Changing a minibinder against Cas6 2

The surface we are looking at has an exposed strand edge, loops that mix aromatic and acidic side chains, and a scattering of lysines and arginines. It belongs to the CRISPR-associated endoribonuclease Cas6 2 of Methanocaldococcus jannaschii.

Here is the target: MRLKLSLTPKQDFSFDKINKHTIQGFIYSLLKDTEFGEMHNQPRFKFWCFSDIFPPNDFVKGEDKYLLISSPREEFINVLYERLDNLEEVNLNNFKFEVSELKKFDLKVKNKFITGSPIVLYKDKDRGEYIKFYDDDFDLMFFVQRLQDNAVKKYKAFYNEEPVLNGFIFDRISPRVRNGRVDVYVRIAKKGREFLVVGTTWKLLEKIKIRKEERKFYKFIMDCGLGEKNSLGFGFINPIK

And here is our starting minibinder: MKKLKITFEKSPDGKHIRVRINGLSLIFEMSNEALRFIKALIRNSSSDSSDSSDDSDDLDFDL

Backbone model:
């Protein structure tokens, strides 16, 4: 299930003042006195994801921005919708916004996707090493295998069953190439400390044919997100025609 | 010895190139940037190993 949140800035400010940790903190603040209130402190999959803020430019007073939020847990989206529906004003990092639109919706399974936020995968989690396309040791088949293994592991944790998946998770992929690069660096600011998360963005992630028995798996990844750090706003995917 | 099979196909209109690696298709719009990226990708993807013994049971716990 998905939620569209549209926000109208009440003042002008730079795009970099609102990072993904700011958005995550805001969402958890709405969930504090709910069954989801302790979720961010648990060493478990969170099973929710959010997109980048669109359009990806500076905030201008009166000009709307939006983001999408998803979860395979319908109740997570329902509770979040109810908390946001009661708000006329939102504060993100001491910047004020009006809620101009709030929509809850669900999408049917489709076989083609684009990224709405970068996909993150570890090469070595213990060392904090991300898979980067520009590294001399980059291995595309390793990337695809890690993408699939992560998605399968999340599915198994959520449903307590093996997913049905024949062949590759995607058969055709097309990366977003900008200035000769695929890797996207995202700055995360937390308590005066900054660090970089590295991900990739994609113009196309396609499974040519999704069999009936595979639909549950693809519906799950649509709602859960791909790769690591979904609840920090990475790996959000949008279905396309 | 396993061989890495890489094939290239240009779209009929010349606007796209498909790179196939072990049945996976990468599709790019034709540009000098895409060709540079494809060259780097091939250099780095020449490995025959697709060993998946590395278990992804490491969980990413967001704060």
């Amino acid at each position: 299930m998905r939620l569209k949140l549209s926000l109208t800035p009440k003042q002008d400010f730079s795009f970099d003042k609102i990072n993904k940790h700011t958005i995550q903190g805001f969402i958890y603040s709405l969930l504090k006195d709910t069954e989801f209130g302790e979720m961010h402190n648990q060493p478990r999959f969170k099973f929710w994801c959010f997109s980048d803020i669109f359009p990806p430019n500076d905030f201008v007073k009166g000009e709307d921005k939006y983001l999408l939020i998803s979860s395979p847990r319908e109740e997570f989206i329902n509770v979040l919708y109810e908390r946001l529906d009661n708000l006329e004003e939102v504060n993100l990092n001491n910047f004020k916004f009006e809620v101009s639109e709030l929509k809850k919706f669900d999408l049917k399974v489709k076989n083609k996707f684009i990224t709405g936020s970068p996909i993150v995968l570890y090469k070595d989690k213990d060392r904090g090493e991300y898979i980067k396309f520009y590294d001399d040791d980059f291995d595309l088949m390793f990337f695809v295998q890690r993408l699939q293994d992560n998605a399968v592991k999340k599915y198994k944790a959520f449903y307590n069953e093996e997913p049905v998946l024949n062949g590759f998770i995607f058969d055709r992929i097309s990366p977003r190439v900008r200035n000769g690069r695929v890797d996207v660096y995202v700055r995360i600011a937390k308590k005066g400390r900054e660090f970089l998360v590295v991900g990739t963005t994609w113009k196309l992630l396609e499974k040519i044919k999704i069999r009936k028995e595979e639909r549950k798996f693809y519906k799950f990844i649509m709602d859960c997100g791909l790769g690591e750090k979904n609840s920090l706003g990475f790996g959000f995917i949008n279905p396309i025609k | 010895m396993k061989k890495l099979k890489i094939t290239f196909e240009k779209s009929p209109d010349g606007k796209h190139i498909r790179v196939r690696i072990n049945g996976l298709s990468l599709i790019f719009e034709m540009s000098n940037e895409a060709l540079r990226f494809i060259k780097a990708l091939i250099r780095n993807s020449s490995s025959d190993s697709s060993d998946s013994s590395d278990d992804s049971d490491d969980l990413d716990f967001d704060l």

Every structure and outcome here is a computed prediction, untested by experiment. Each candidate is made from the best design so far, the incumbent, and its changes carry forward only if it takes over.

We begin with D60L, in the binder's acidic tail. The starting design cannot be placed reliably on the target, so the aspartate has no known partners. The prediction is essentially unchanged, and the placement stays uncertain.

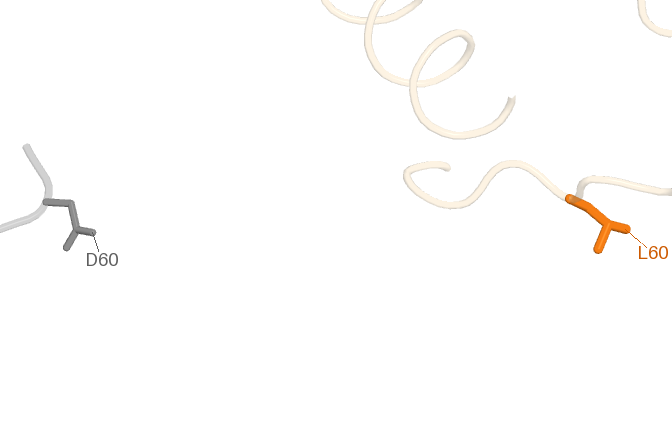
D60L, with the old side chain gray and the new one orange; target residues, blue in other close-ups, are too distant to be drawn. Only one of the repeated predictions is pictured each time, with dashes for its possible hydrogen bonds; only those that persist from model to model count as bonds in the text.

Next come G23R in a loop, L26Y in the third strand and F61Q in the tail, again without known partners. This candidate comes out behind in the prediction, with no trustworthy contacts to say why.

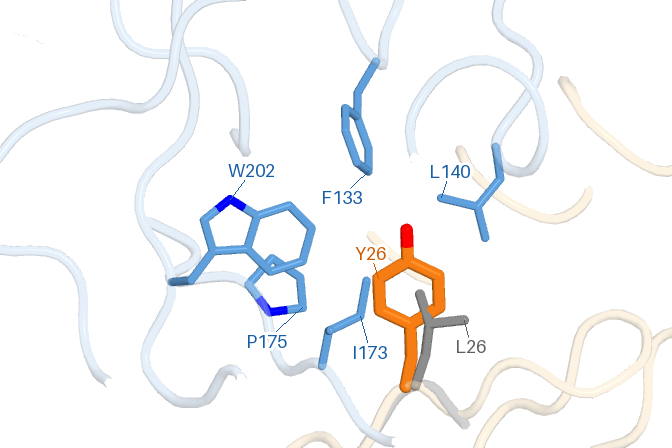
L26Y beside target F133, L140, I173, P175 and W202.

Now take N44E in the helix and L59V in the tail. The candidate draws level with the incumbent, and where it sits remains unresolved.

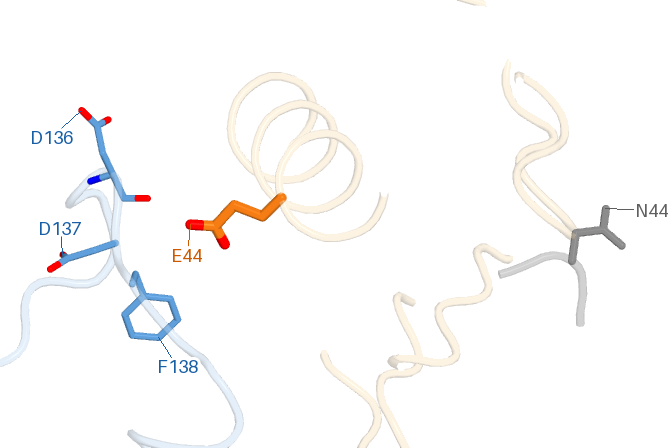
N44E beside target D136, D137 and F138.

L26S shrinks a strand side chain, while L59F and F61W enlarge two in the tail. Together they make no appreciable difference and leave the binder unplaced.

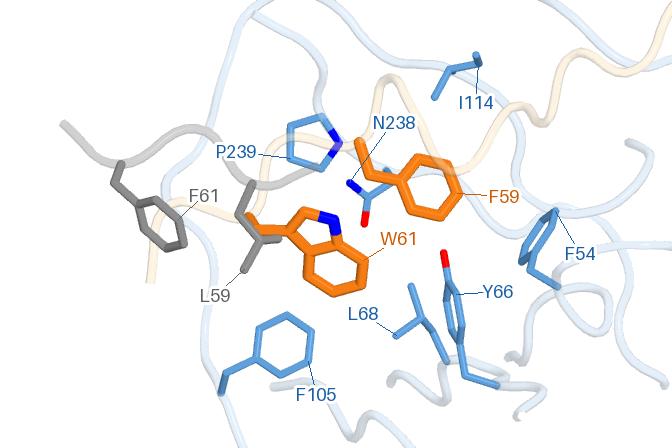
L59F and F61W with target residues including F54, Y66 and F105.

S45N puts an amide just beyond the helix. Again the prediction hardly moves, and no dependable interface appears.

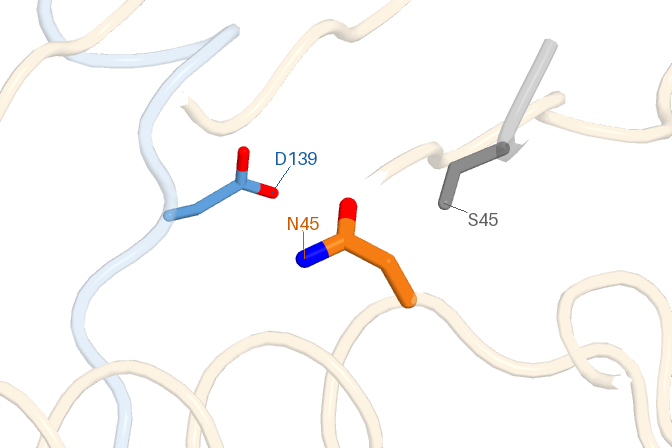
S45N beside target D139.

S45N returns with L4Y near the N terminus and F37L in the helix, all at positions without established contacts. This candidate is predicted to bind slightly better and becomes the incumbent. We now have an interface to read: Y4 rests on target M141, and L37 on target F133 and F138. N45 has no lasting partner and did nothing alone, so the other changes are likelier contributors. Perhaps leucine fits between those rings more easily than phenylalanine.

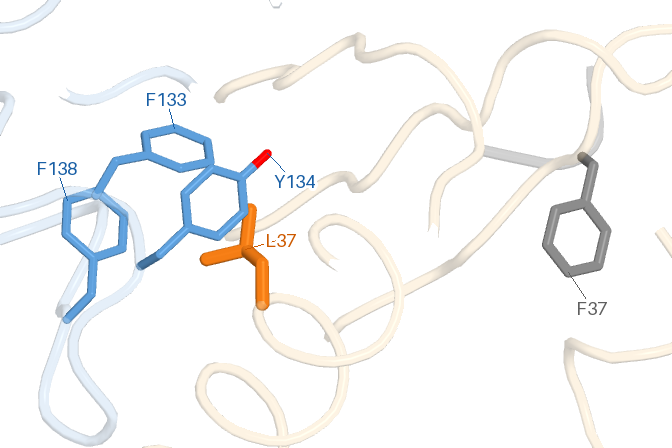
F37L beside target F133, Y134 and F138.

On that background we try L26F and E29P in the third strand, with K39R in the helix. L26 lies among target F133, L140, I173, P175 and W202, E29 grazes target K203, and K39 has no regular partner. The set comes out ahead in the prediction and is kept. The binder shifts: F26 retains the leucine's neighbours, P29 meets target V177 and L24 gains target I173, while E33 leaves target Y134 and R39 stays free. A larger ring may fill the hydrophobic patch better, though the proline could share the credit.

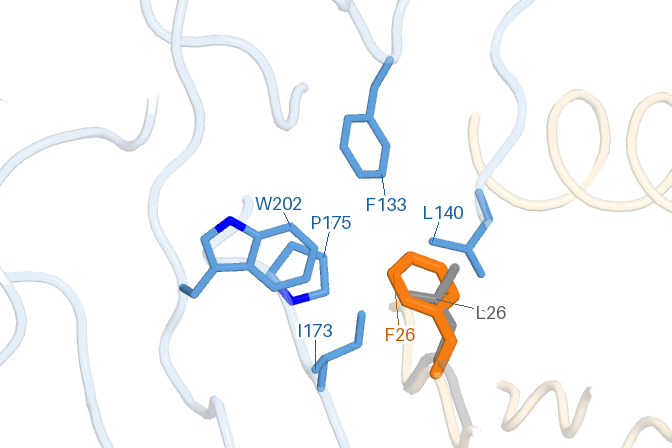
L26F among target F133, L140, I173, P175 and W202.

Next are F28L in that strand, N32D in the helix and L59S in the tail. Only F28 engages the target, at P175 and V182. Predicted binding improves, and all three carry forward. L28 keeps just P175, and the other two remain unengaged, so the contacts do not explain the gain.

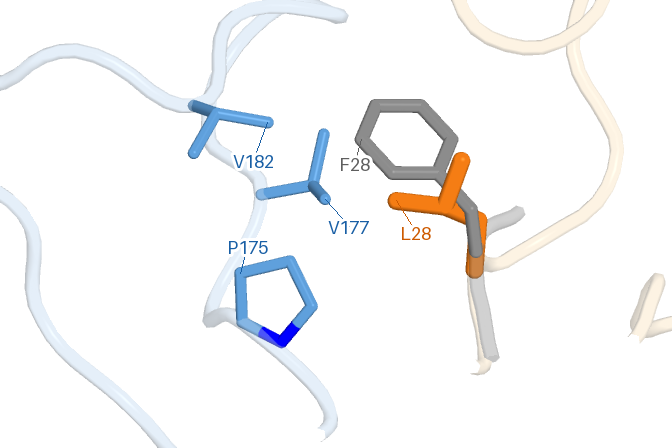
F28L beside target P175, V177 and V182.

L41I alters a helix residue that leans on target F138 and L140. The change is expected to help and joins the incumbent. Isoleucine has the same partners, but the binder resettles, bringing N22 onto target F168 and L63 onto target F195. Since the side chains are equal in size, the benefit probably comes from shape, with isoleucine branching closer to the backbone.

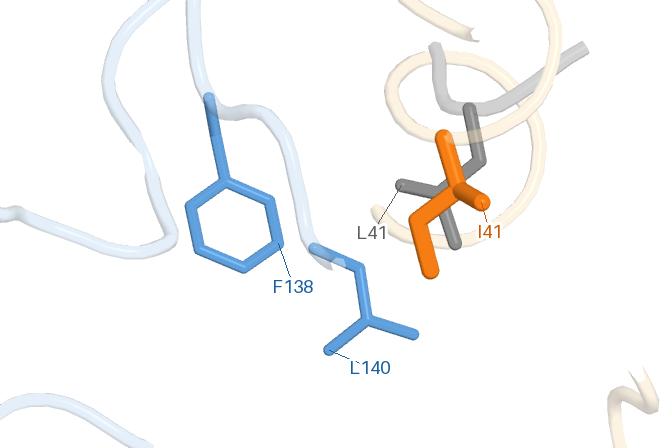
L41I beside target F138 and L140.

Now consider H16Q, I27W and I41L. H16, in the second strand, skims target K203; I27 hydrogen-bonds through its backbone to target I173 and S174; I41 contacts target F138 and L140. The candidate is predicted to bind worse. W27 keeps those bonds and spreads over target R172, S174 and L204, but the binder moves, Q16 has no partner and L41 loses target F138. Undoing the previous gain plausibly accounts for some of the loss.

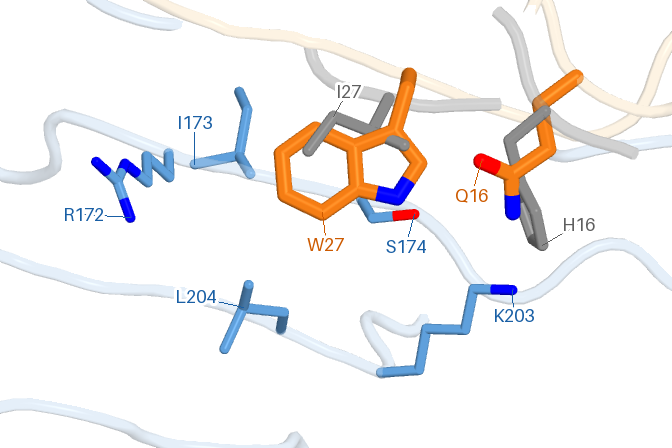
I27W and H16Q with target R172, I173, S174, K203 and L204.

E33S replaces a helix glutamate lying against target Y134 and G180, and S59P a tail serine brushing target K229. The result is a tie. S33 hydrogen-bonds to the target backbone at G180 and P59 meets target K229 and L232, but the helix loses contacts along target D136 to F138, possibly cancelling the gains.

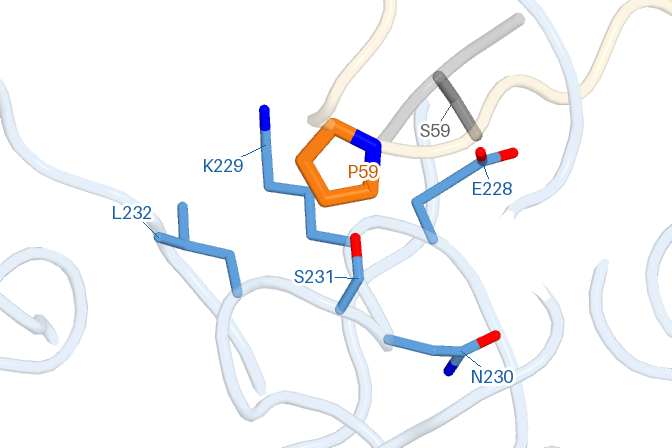
S59P beside the target loop from E228 to L232.

N22A, S46G and D60L all fall in loops. N22 touches target F168, S46 just reaches target D139, and D60 lies on target K46. The prediction stays about level. A22 and G46 keep their neighbours, and L60 moves to target F45, E228 and K229, apparently an even exchange.

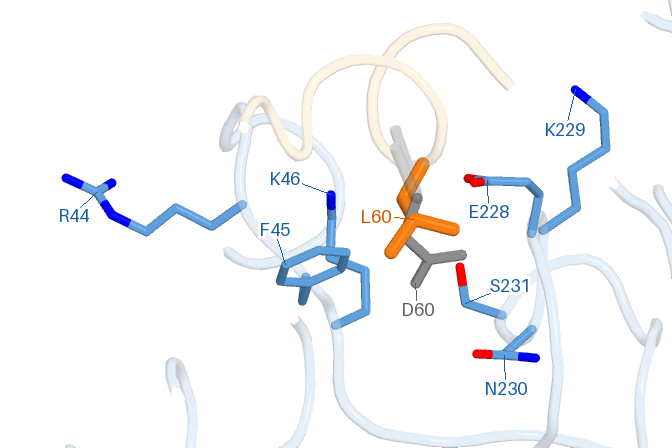
D60L with target residues including F45, K46, E228 and K229.

What about E33Y alone, at the helix position touching target Y134 and G180? It is expected neither to help nor to hurt. The binder shifts, and the tyrosine lies along target G180 to V182, bonding to the V182 backbone. This position seems to accept quite different side chains.

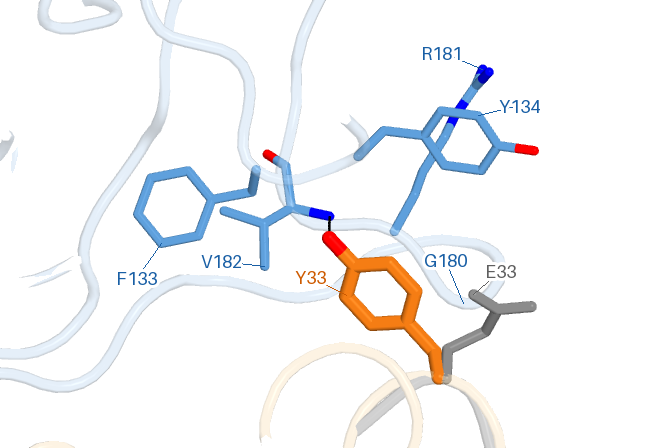
E33Y beside target F133, Y134, G180, R181 and V182.

Then we have L24R and F26V in the strand, with I41S in the helix. All three old residues touch target L140; L24 also meets target F168, D171 and I173, and F26 reaches target F133 and W202. This candidate falls far behind in the prediction and can no longer be placed reliably. Adding charge while stripping out hydrophobic bulk probably dismantles the interface's core, though we cannot apportion blame.

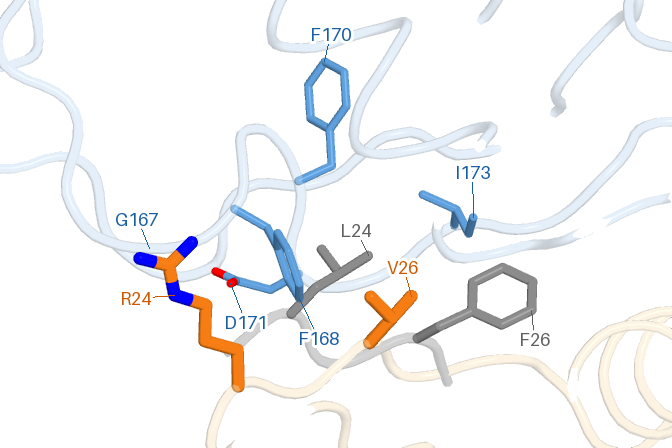
F26V and L24R with target F168, F170, D171 and I173.

E33Y reappears with I41W and S59V. E33 touches target Y134 and G180, I41 target F138 and L140, and S59, faintly, target K229. Predicted binding is far worse. Y33 lies much as it did alone and V59 is free, but W41 holds only target L140, and the shifted binder's L37 also loses target F138. Since E33Y alone is neutral, the likeliest cause is a tryptophan too bulky for its site.

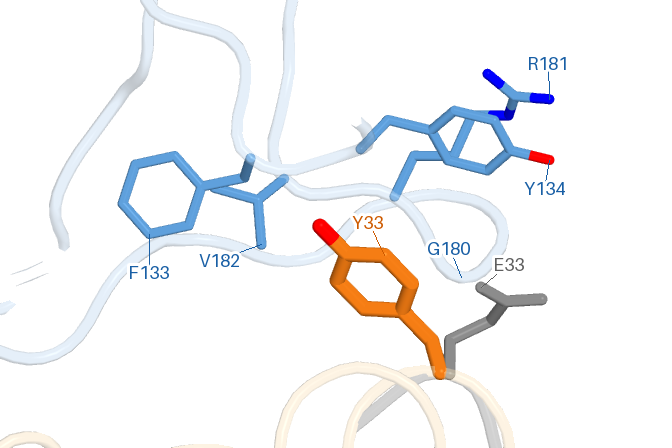
E33Y with target F133, Y134 and G180 to V182.

N22A, S46A and D58A put alanines in loops. N22 rests on target F168, while S46 grazes target D139 and D58 grazes target P43 to F45 and K125. The candidate matches the incumbent. A22 keeps its partner, A46 has none, and A58 settles on target P43 and R44, suggesting that the old side chains contribute little.

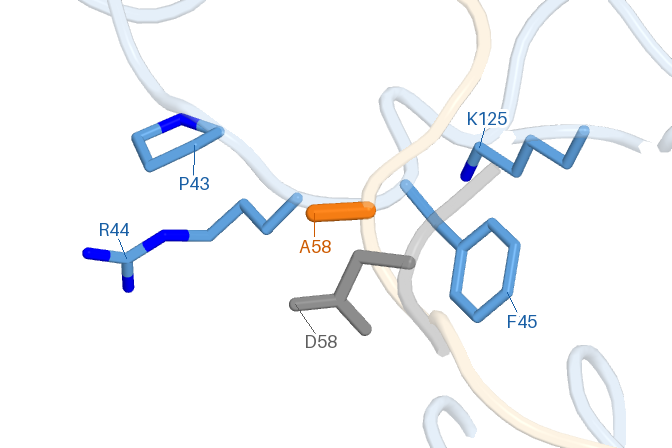
D58A beside target P43, R44, F45 and K125.

Now N22A, at that same contact with target F168, is paired with A40K, where a helix alanine only just reaches target F138. The pair comes out ahead in the prediction and is kept. K40 extends along target D135, D136 and F138 and hydrogen-bonds to the backbone of target F133, Y134 and D135. A22 keeps its contact and has featured in two ties, so lysine is the likelier cause: its charged tip suits a loop offering carbonyl oxygens.

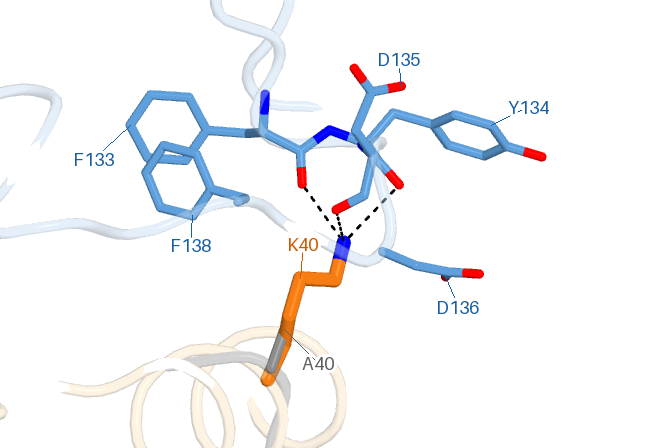
A40K beside target F133, Y134, D135, D136 and F138.

S53D, D54P and D60L take us back to the tail. The backbones of S53 and D54 bond to target K153, D54 forms a salt bridge with target K125, and D60 touches target K190. Little changes in predicted binding. D53 lets go, P54 keeps its backbone bond and meets target D149, and L60 finds target P43. Binder D51 now pairs with target R146, so the tail may simply trade one salt bridge for another.

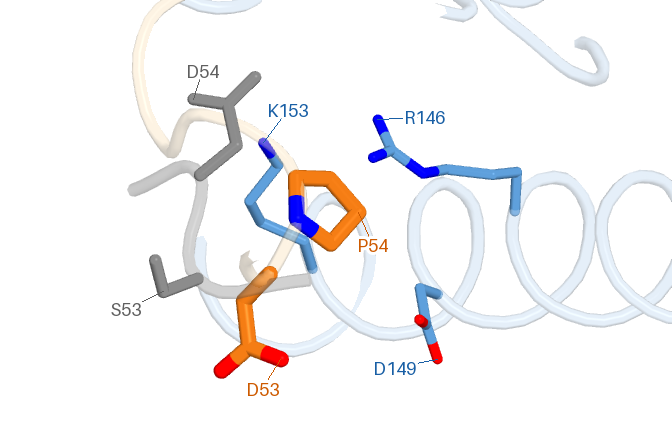
D54P and S53D with target R146, D149 and K153.

Consider S25Y, K40H and D51Y. S25 pairs its strand backbone with target D171 and I173, K40 bonds to target F133 through D135, and D51 brushes target R146. The combination is expected to hurt. Y25 preserves the pairing and Y51 gains target D149 and N150, but H40 merely touches target D136. Histidine is probably too short to replace the lysine's hydrogen bonds, although it is not tested alone.

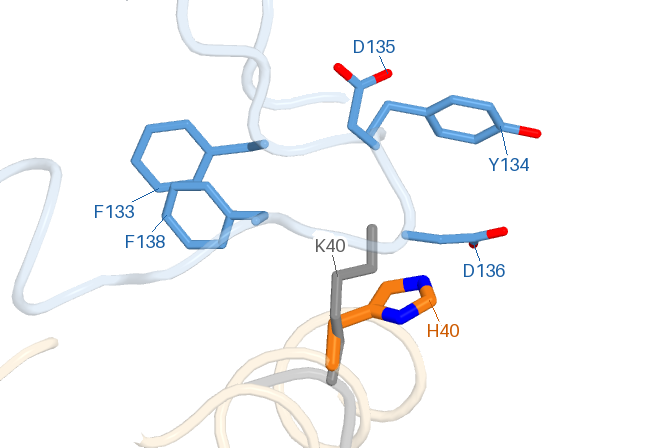
K40H beside target F133, Y134, D135, D136 and F138.

The best design, then, carries L4Y, N22A, L26F, F28L, E29P, N32D, F37L, K39R, A40K, L41I, S45N and L59S. It has a confidently modelled interface and is predicted to bind far better than the start.

Its sequence is: MKKYKITFEKSPDGKHIRVRIAGLSFILPMSDEALRLIRKIIRNNSSDSSDSSDDSDDSDFDL

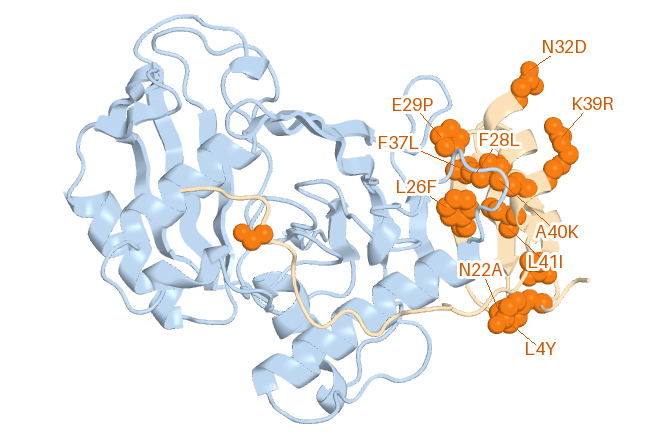
The final complex, with the target pale blue, the binder pale orange and side chains that differ from the start as orange spheres.

So what does this target want? The predictions favor a binder strand whose backbone, at positions 25 and 27, pairs with target D171 and I173. Beside it they favor hydrophobic side chains: leucine at 24 and phenylalanine at 26 around target L140 and I173, then leucine at 28 and proline at 29 against target P175 and V177. Tyrosine at 4 covers target M141. From the helix, they favor leucine at 37 and isoleucine at 41 over target F133, F138 and L140, and lysine at 40 reaching the backbone of target F133 to D135. Of these preferences, only isoleucine at 41 is isolated by a single change.

Binder position 33 and the tail appear tolerant, and extra contacts there bring no evident predicted gain. What the predictions suggest avoiding is charge or lost hydrophobic bulk across binder positions 24, 26 and 41, a large ring at 41, and a side chain at 40 too short to reach the target's backbone.